A protein surface that mixes arginines and lysines with exposed phenylalanine, methionine and leucine makes two demands of an antibody: it must cover the nonpolar side chains while leaving the charges either paired or in water. Such a site lies on the Helicobacter ribosome maturation factor RimM, and the binder here is an antibody Fv. Every structure and every effect on binding described below is computed rather than measured.

Target sequence: MQVDDLLVVGRLGRSMGLLGGLKLFLQSDCLECLVAKARVYAYTPLSPVHALTIKNYNHDLALIFFEEITSKEQAKLLTLHTLAMSQEETLKYCHLQEGEFLYCQLLNLEVLDGEEVLGRVANIERLAGTDYLYVQTPKKLFLIPYIDAYILHTDLENRRIYTQHARGLLEQS

Starting Fv: VH: QVQLVQSGAEVKKPGASVKVSCKASGYTFTDYYINWVRQAPGQGLEWMGEIGPEDDDTYYDEKFQGRVTMTRDTSISTAYMELSRLRSDDTAVYYCARAEYGSIEGMDYWGQGTTVTVSS VL: DIQMTQSPSFLSASVGDRVTITCRASQSVYNALAWYQQKPEKAPKRLIYKASSLQSGVPSRFSGSGSGTEFTLTISSLQPEDFATYYCQQDVSSSITFGQGTKLEIK

Modelled complex:
């Protein structure tokens, strides 16, 4: 599992109690994923990736427990680790509305205007309340607002985003 | 009315041990951590470790690992900190302080402090 | 571990002045930061918890702000009884760490 493919949920703080509890400092917009049996990964740049299964998350105390971590000694090894979840696992628990996607689902999709492939999505950022696709062409990187004026259809199965008028944005860039 | 009352001042020689007590009242002792924090003359605060809320639940800062032992007697609501192999730079005021379980709020009540002097 | 650095280390001010003390963390402590006041020969007293929540019984001239890596304790109108040393403290890593302290002297 490459950690670059994981969605960061938050960071594990100090251990609490004798039964393996850890403080969780949240960093994710998708909080619905913190449910029993969800699969997560804990890591630092210098540590092996620890695959873990959520046992319980207490929102009021910001305490998380894992099936594999049942003692204070085990929990202490995970303090200051990044907690992250795969894109696949996140999608099991996040209830997206029609037409909504996780940023990770959109990465590397081909971007088309008509029959022309303009490039691939290299990054997504939210700027001033609007999501923007950073599209890498053979020559340069340009931005497309992810809104109905430009986005006709996002096809995850065929790994394509169909656009209109995006060629004009490329020429103005 | 939460109170933490500590044992009296101690004078020790290098190589000895000291055991400081901290008697709690006015709250449910077993619902809280007891932390130990020391302060050398003219210096800042230095966290040593914690005990509780469950029996035998301790964590010591790396600087004190191997020399410090924190214990408690829940029947008399009293926590203890023992520091062994004392040296002159262990001269300090030692505080106990309570912290709420599961909280990130710090230490809300402190004992009055116990002066430990280590001199040859 | 997470290092806490206070600024300034020493501060001299007059009664009535607005005083600001800064605490910086070596990595994010989110809002898990407390402020303490310690008068000479006394135990520390918690003033602020969760970065900005005022401890019951603490005068409203004290306030805390910030999150992440930079935090501020403000005294809006300095009083003679505010002569003390002030400490910040993080509670994110396994070891609790304090800032080195800011000694406030009243001129």
């Amino acid at each position: 599992m490459q950690v670059d493919d994981l969605l960061v949920v938050g960071r594990l703080g100090r251990s609490m109690g004798l039964l393996g509890g850890l403080k969780l400092f949240l960093q994710s917009d998708c909080l619905e994923c913190l449910v029993a049996k969800a699969r997560v990964y804990a890591y630092t740049p210098l540590s092996p990736v620890h695959a873990l299964t959520i046992k319980n998350y207490n929102h009021d105390l910001a305490l998380i427990f894992f099936e594999e971590i049942t003692s204070k000694e085990q929990a202490k090894l995970l303090t200051l680790h990044t907690l992250a979840m795969s894109q696949e696992e996140t999608l099991k628990y996040c209830h997206l509305q029609e037409g909504e996607f996780l940023y990770c689902q959109l990465l590397n999709l081909e971007v088309l205007d008509g029959e022309e492939v303009l490039g691939r999505v290299a990054n997504i950022e939210r700027l001033a309340g609007t999501d923007y696709l950073y599209v890498q062409t053979p020559k340069k990187l340009f931005l497309i607002p992810y809104i109905d004026a430009y986005i006709l259809h996002t096809d995850l199965e065929n790994r394509r985003i169909y656009t209109q008028h995006a060629r004009g944005l490329l020429e103005q860039s | 009315q939460v109170q933490l009352v500590q044992s009296g001042a101690e004078v020790k020689k290098p190589g000895a041990s000291v055991k400081v007590s901290c008697k709690a009242s006015g709250y449910t002792f077993t619902d809280y951590y007891i932390n130990w924090v020391r302060q050398a003359p003219g210096q800042g605060l230095e966290w040593m470790g914690e005990i509780g809320p469950e029996d035998d639940d301790t964590y010591y800062d790396e600087k004190f690992q191997g020399r410090v032992t924190m214990t408690r007697d829940t029947s008399i609501s009293t926590a203890y900190m023992e520091l062994s192999r004392l040296r002159s730079d262990d001269t300090a005021v030692y505080y106990c302080a309570r912290a709420e379980y599961g909280s990130i709020e710090g230490m809300d009540y402190w004992g009055q402090g116990t002066t430990v002097t280590v001199s040859s | 571990d997470i290092q806490m650095t206070q600024s300034p280390s020493f501060l001299s001010a007059s009664v009535g002045d607005r005083v600001t003390i800064t605490c910086r963390a070596s990595q994010s402590v989110y809002n898990a930061l407390a402020w303490y006041q310690q008068k000479p020969e006394k135990a520390p007293k918690r003033l602020i918890y969760k970065a900005s929540s005022l401890q019951s019984g603490v005068p409203s001239r004290f306030s805390g702000s910030g999150s992440g890596t930079e935090f501020t304790l403000t005294i809006s109108s300095l009083q003679p009884e505010d002569f003390a040393t002030y400490y910040c403290q993080q509670d994110v890593s396994s070891s609790i760490t304090f800032g080195q302290g800011t000694k406030l002297e009243i001129k």

H: and L: mark the antibody's heavy and light chains, and residues without a prefix belong to the target. Numbering is sequential along each chain. Each mutant is made from the best design so far, called the parent, and compared with it.

L:Y30->F, in CDR-L1, ranks higher than the starting design and becomes the parent. Both rings lie against R11, F25 and Q27, so the hydroxyl appears unnecessary for that packing. The framework residue L:I2 also gains contact with L80, which may contribute, as may the lower cost of burying a ring with no polar group.

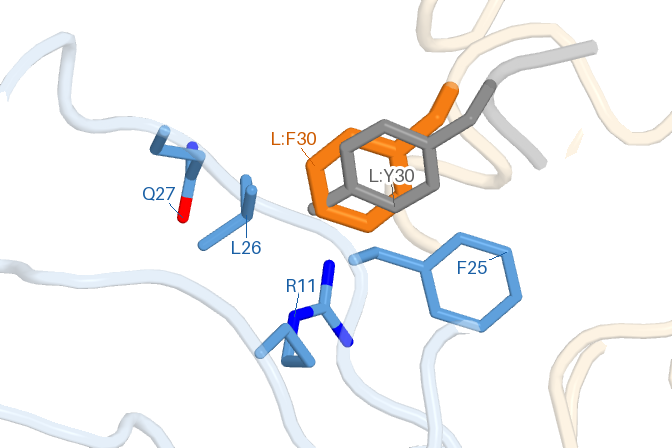
L:Y30->F with the old side chain in gray, the new one in orange, and target residues R11, F25, L26 and Q27 in blue. The close-ups each come from a single predicted structure, whose polar contacts are dashed; the discussion ignores those that don't recur across predictions.

In CDR-L3, L:S93->Y underperforms in silico and is set aside. Tyrosine touches L80 as serine does, and H:Y101 picks up L63. However, L:I2 leaves L80, and the hydrogen bonds from L:Q27 to R11 and from L:S94 to T79 disappear. The larger side chain probably unsettles its neighbours.

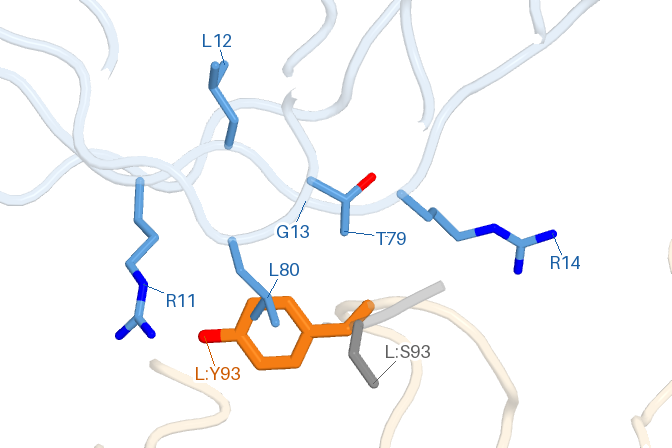
L:S93->Y beside target residues R11, R14, T79 and L80.

L:V92->W, in the same loop, is predicted to be severely damaging, and the parent stands. Valine rests on F25 while its backbone hydrogen-bonds to the backbone of R14. With tryptophan, the complex cannot be modelled reliably. A plausible reading is that an indole does not fit where the main chains approach so closely.

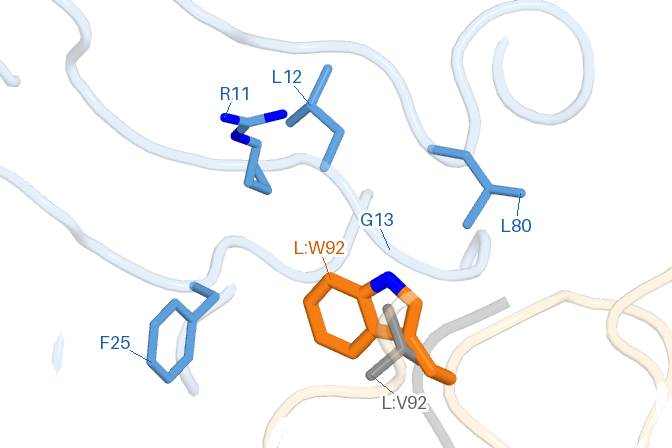
L:V92->W with target residues R11, G13, F25 and L80.

The L:F30->M mutant ranks far lower, so phenylalanine stays. The parent's ring meets R11, F25 and Q27, whereas the methionine version has no dependable placement on the target. Hydrophobicity alone seems insufficient: a flat, rigid ring may suit the neighbouring arginine and phenylalanine better than a flexible chain does.

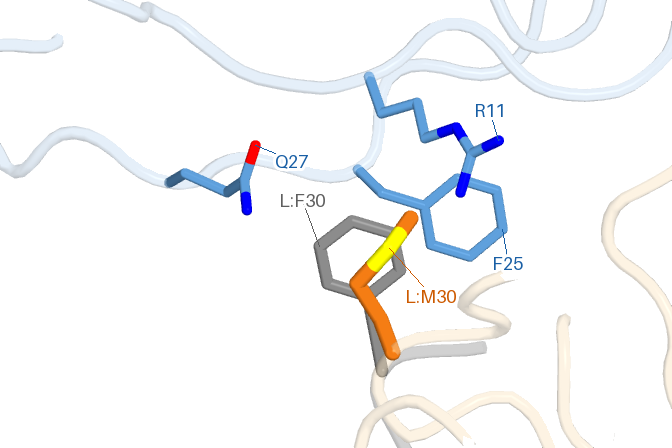
L:F30->M next to target residues R11, F25 and Q27.

H:D55->F, in CDR-H2, is predicted to be tolerated, with no clear gain. Aspartate only grazes L18, while phenylalanine packs against it, and H:Y59 adds contact with K72. The extra packing does not show in the ranking, and the edit is not kept.

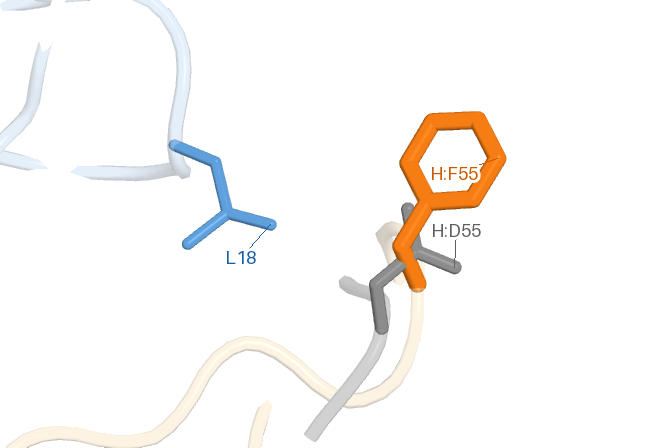
H:D55->F and target residue L18.

Together, L:S28->H in CDR-L1 and L:S94->K in CDR-L3 rank lower, and neither is retained. The backbone hydrogen bond from L:S28 to R11 gives way to a glancing contact, and lysine lies against T79 without the serine's hydrogen bond. Lysine also brings positive charge to an already basic surface. Either edit could be responsible.

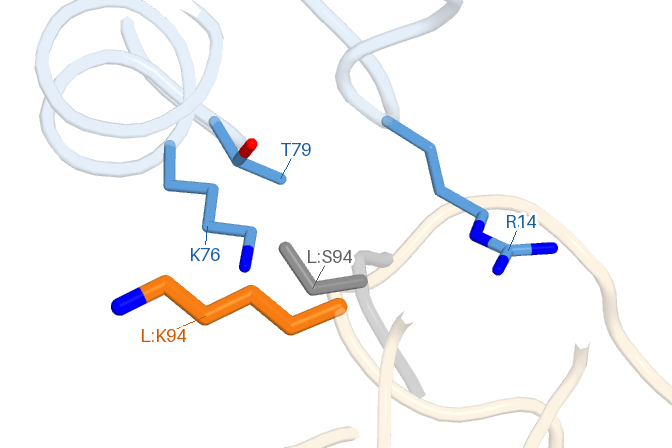
L:S94->K among target residues R14, K76 and T79.

H:E54->G, in CDR-H2, leaves the ranking essentially unchanged and the parent in place. Glutamate merely brushes G17 and L18, and glycine makes no lasting contact, which suggests that this side chain contributes little.

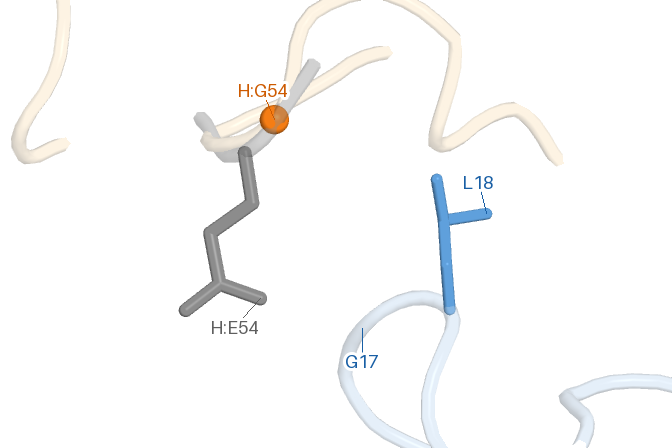
H:E54->G near target residues G17 and L18.

A mutant combining H:I104->D in CDR-H3 with L:S93->A in CDR-L3 outperforms the parent in silico, and both edits carry forward. Aspartate packs against F25 as isoleucine does, and alanine keeps serine's contact with L80, so the contacts do not explain the gain. An acid may complement the basic site, and a methyl group may suit leucine, but the two effects cannot be separated.

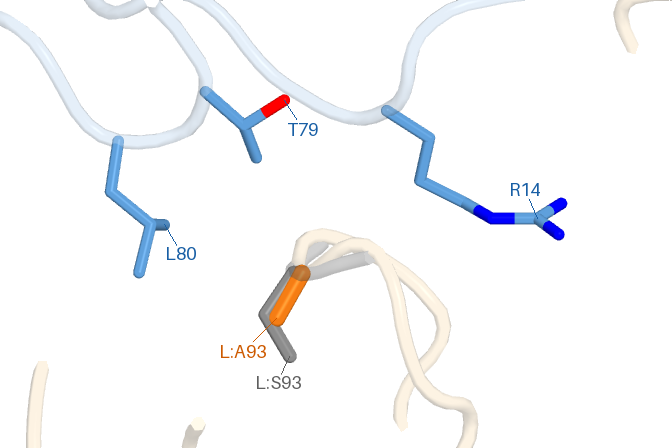
L:S93->A with target residues R14, T79 and L80.

L:S94->N is predicted to be advantageous and joins the parent. Like serine, asparagine hydrogen-bonds to T79, but it also bonds to the backbone of S15 and packs against R14 and T79. Elsewhere, H:Y59 gains contact with K72. The neutral amide, which can both donate and accept hydrogen bonds, seems to have the reach to bridge these two target loops.

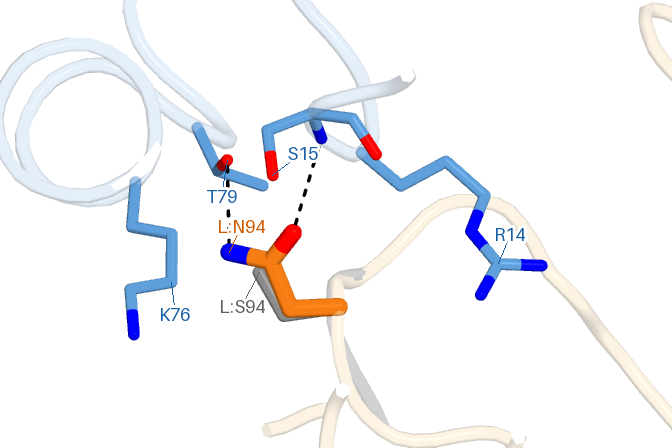
L:S94->N among target residues R14, S15, K76 and T79.

Pairing L:F30->K with L:N94->Y gives a mutant that ranks far lower and is discarded. No trustworthy model of its complex emerges. The edits remove both the ring that covers R11, F25 and Q27 and the amide that links S15 to T79. Repulsion between lysine and R11, or crowding by tyrosine, could each play a part.

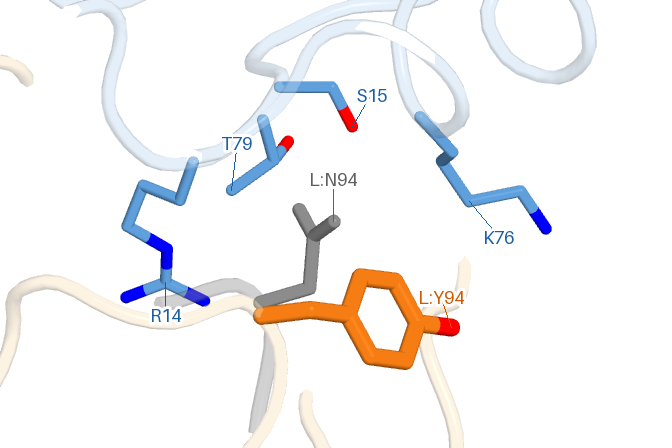
L:N94->Y, laid onto the parent's pose, with target residues R14, S15, K76 and T79.

H:T58->Y, in CDR-H2, ranks about level with the parent and is not adopted. Either residue only skims K72. Elsewhere, H:Y33 gains a hydrogen bond to the G17 backbone, H:Y101 reaches L63 and H:D104 reaches K23, while H:Y59 loses K72. These shifts bring no evident net benefit.

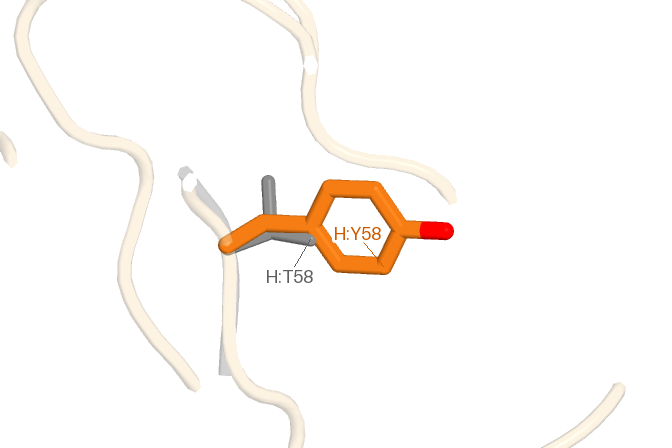
H:T58->Y, with no target residue close enough to be drawn.

The reversion L:F30->Y, made alongside L:S95->T in CDR-L3, underperforms in silico, leaving the parent as it is. Tyrosine holds R11 and F25 but loses Q27, and neither L:S95 nor L:T95 steadily touches the target. The result agrees with the earlier preference for phenylalanine, though an indirect effect of threonine cannot be excluded.

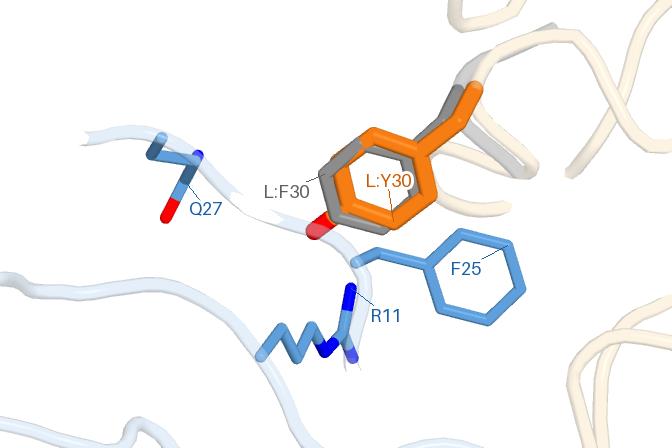
L:F30->Y beside target residues R11, F25 and Q27.

H:E54->D in CDR-H2 and H:E100->R in CDR-H3 are jointly predicted to be neutral, and neither is kept. The shortened acid retains a faint contact with L18 and loses the one with G17. Neither H:E100 nor H:R100 engages the target consistently, which may be why a charge reversal passes unnoticed.

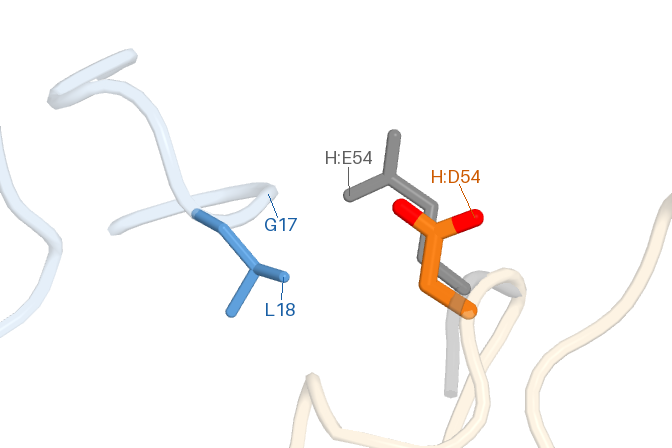
H:E54->D near target residues G17 and L18.

With L:A93->Q, the design ranks lower, so alanine remains. In this parent, alanine lightly touches R14, T79 and L80. Glutamine packs more fully on L80, while L:D91 gains a salt bridge to R14 and the H:T58 backbone a hydrogen bond to K72. Against that, L:I2 loses L80, and L:N94 loses both its packing and its hydrogen bond with T79. Tyrosine at this position brings similar losses, pointing to bulk as the likely problem.

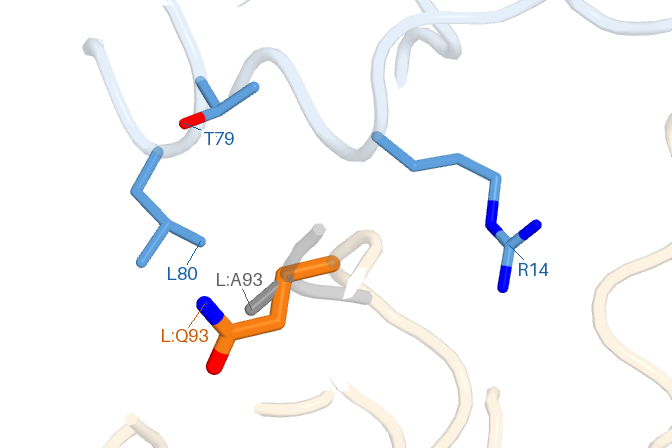
L:A93->Q with target residues R14, T79 and L80.

On its own, H:E54->D makes no appreciable difference in silico and is not carried forward. Marginal contact with G17 and L18 again becomes marginal contact with L18 alone. As with glycine, little seems to depend on this side chain.

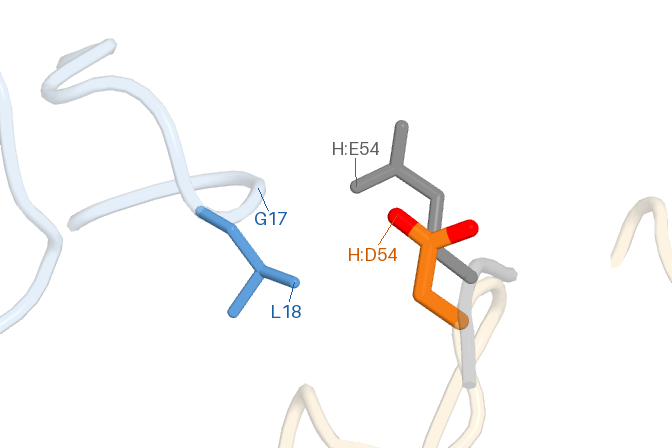
H:E54->D alongside target residues G17 and L18.

H:T58->E is predicted to be tolerated but does not displace the parent. Although glutamate could in principle pair with K72, it stays at the fringe of that lysine, as threonine does. The L:N94 backbone gains a hydrogen bond to R14, and L:I96 packs against the same arginine. Meanwhile H:D57 loses its bond to the G17 backbone and H:Y59 its contact with K72, so the changes may cancel.

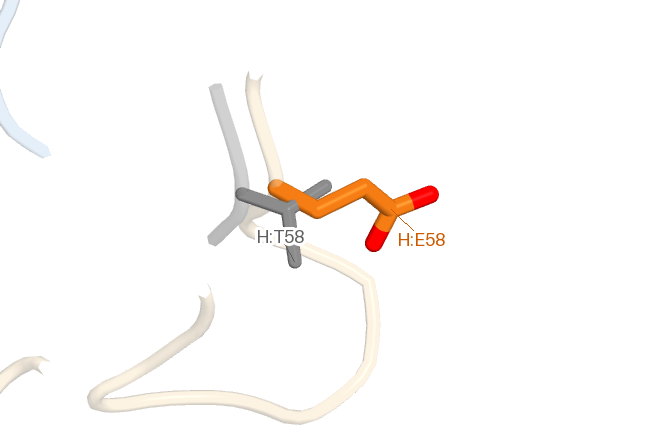
H:T58->E, with no target residue near enough to appear.

The best design overall carries L:Y30->F, L:S93->A, L:S94->N and H:I104->D. It ranks far higher than the starting Fv, and its interface is predicted with confidence.

Final Fv: VH: QVQLVQSGAEVKKPGASVKVSCKASGYTFTDYYINWVRQAPGQGLEWMGEIGPEDDDTYYDEKFQGRVTMTRDTSISTAYMELSRLRSDDTAVYYCARAEYGSDEGMDYWGQGTTVTVSS VL: DIQMTQSPSFLSASVGDRVTITCRASQSVFNALAWYQQKPEKAPKRLIYKASSLQSGVPSRFSGSGSGTEFTLTISSLQPEDFATYYCQQDVANSITFGQGTKLEIK

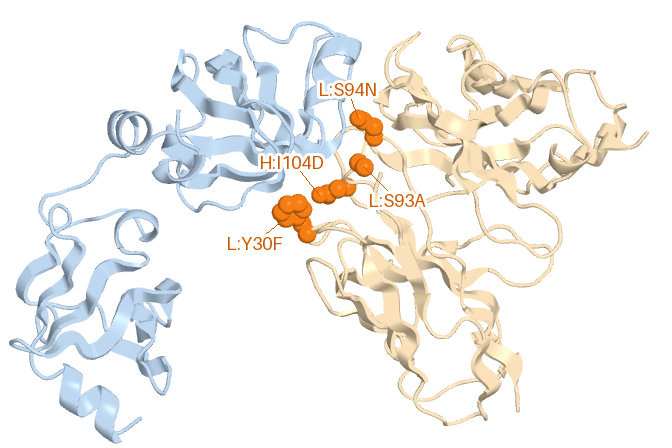
The whole final complex, with the target in pale blue, the binder in pale orange, and the side chains that differ from the start as orange spheres.

The predictions favor a binder that surrounds F25 closely and offers hydrogen bonds to the target backbone from R14 to G17. On the light chain, that means an aromatic ring at L:30, preferably phenylalanine, and a compact residue such as valine at L:92, where the backbone pairs with R14. They also favor a small side chain at L:93 and asparagine at L:94 to join S15 and T79. L:A32 on F25, L:I2 on L80 and the hydrogen bond from L:Q27 to R11 complete this side.

On the heavy chain, the modelled interface uses acids at H:50 and H:57 to pair with R14 and K72, tyrosines at H:33 and H:101 to cover M16, H:Y59 against K72 and K76, and the H:G102 backbone to bond with K23. These positions are never edited, so their importance is inferred from contacts alone. Aspartate at H:104 is favored in combination with L:A93, and its separate value is unknown. The edits tried at H:54, H:55, H:58 and H:100 change little.

The predictions argue against bulk at L:92 or L:93 and against replacing the ring at L:30 with a flexible chain. Lysine and tyrosine at L:94 are also suspect, though each is tested only alongside another edit. Added contact at this site appears to be worth little when it costs a neighbour its hydrogen bond.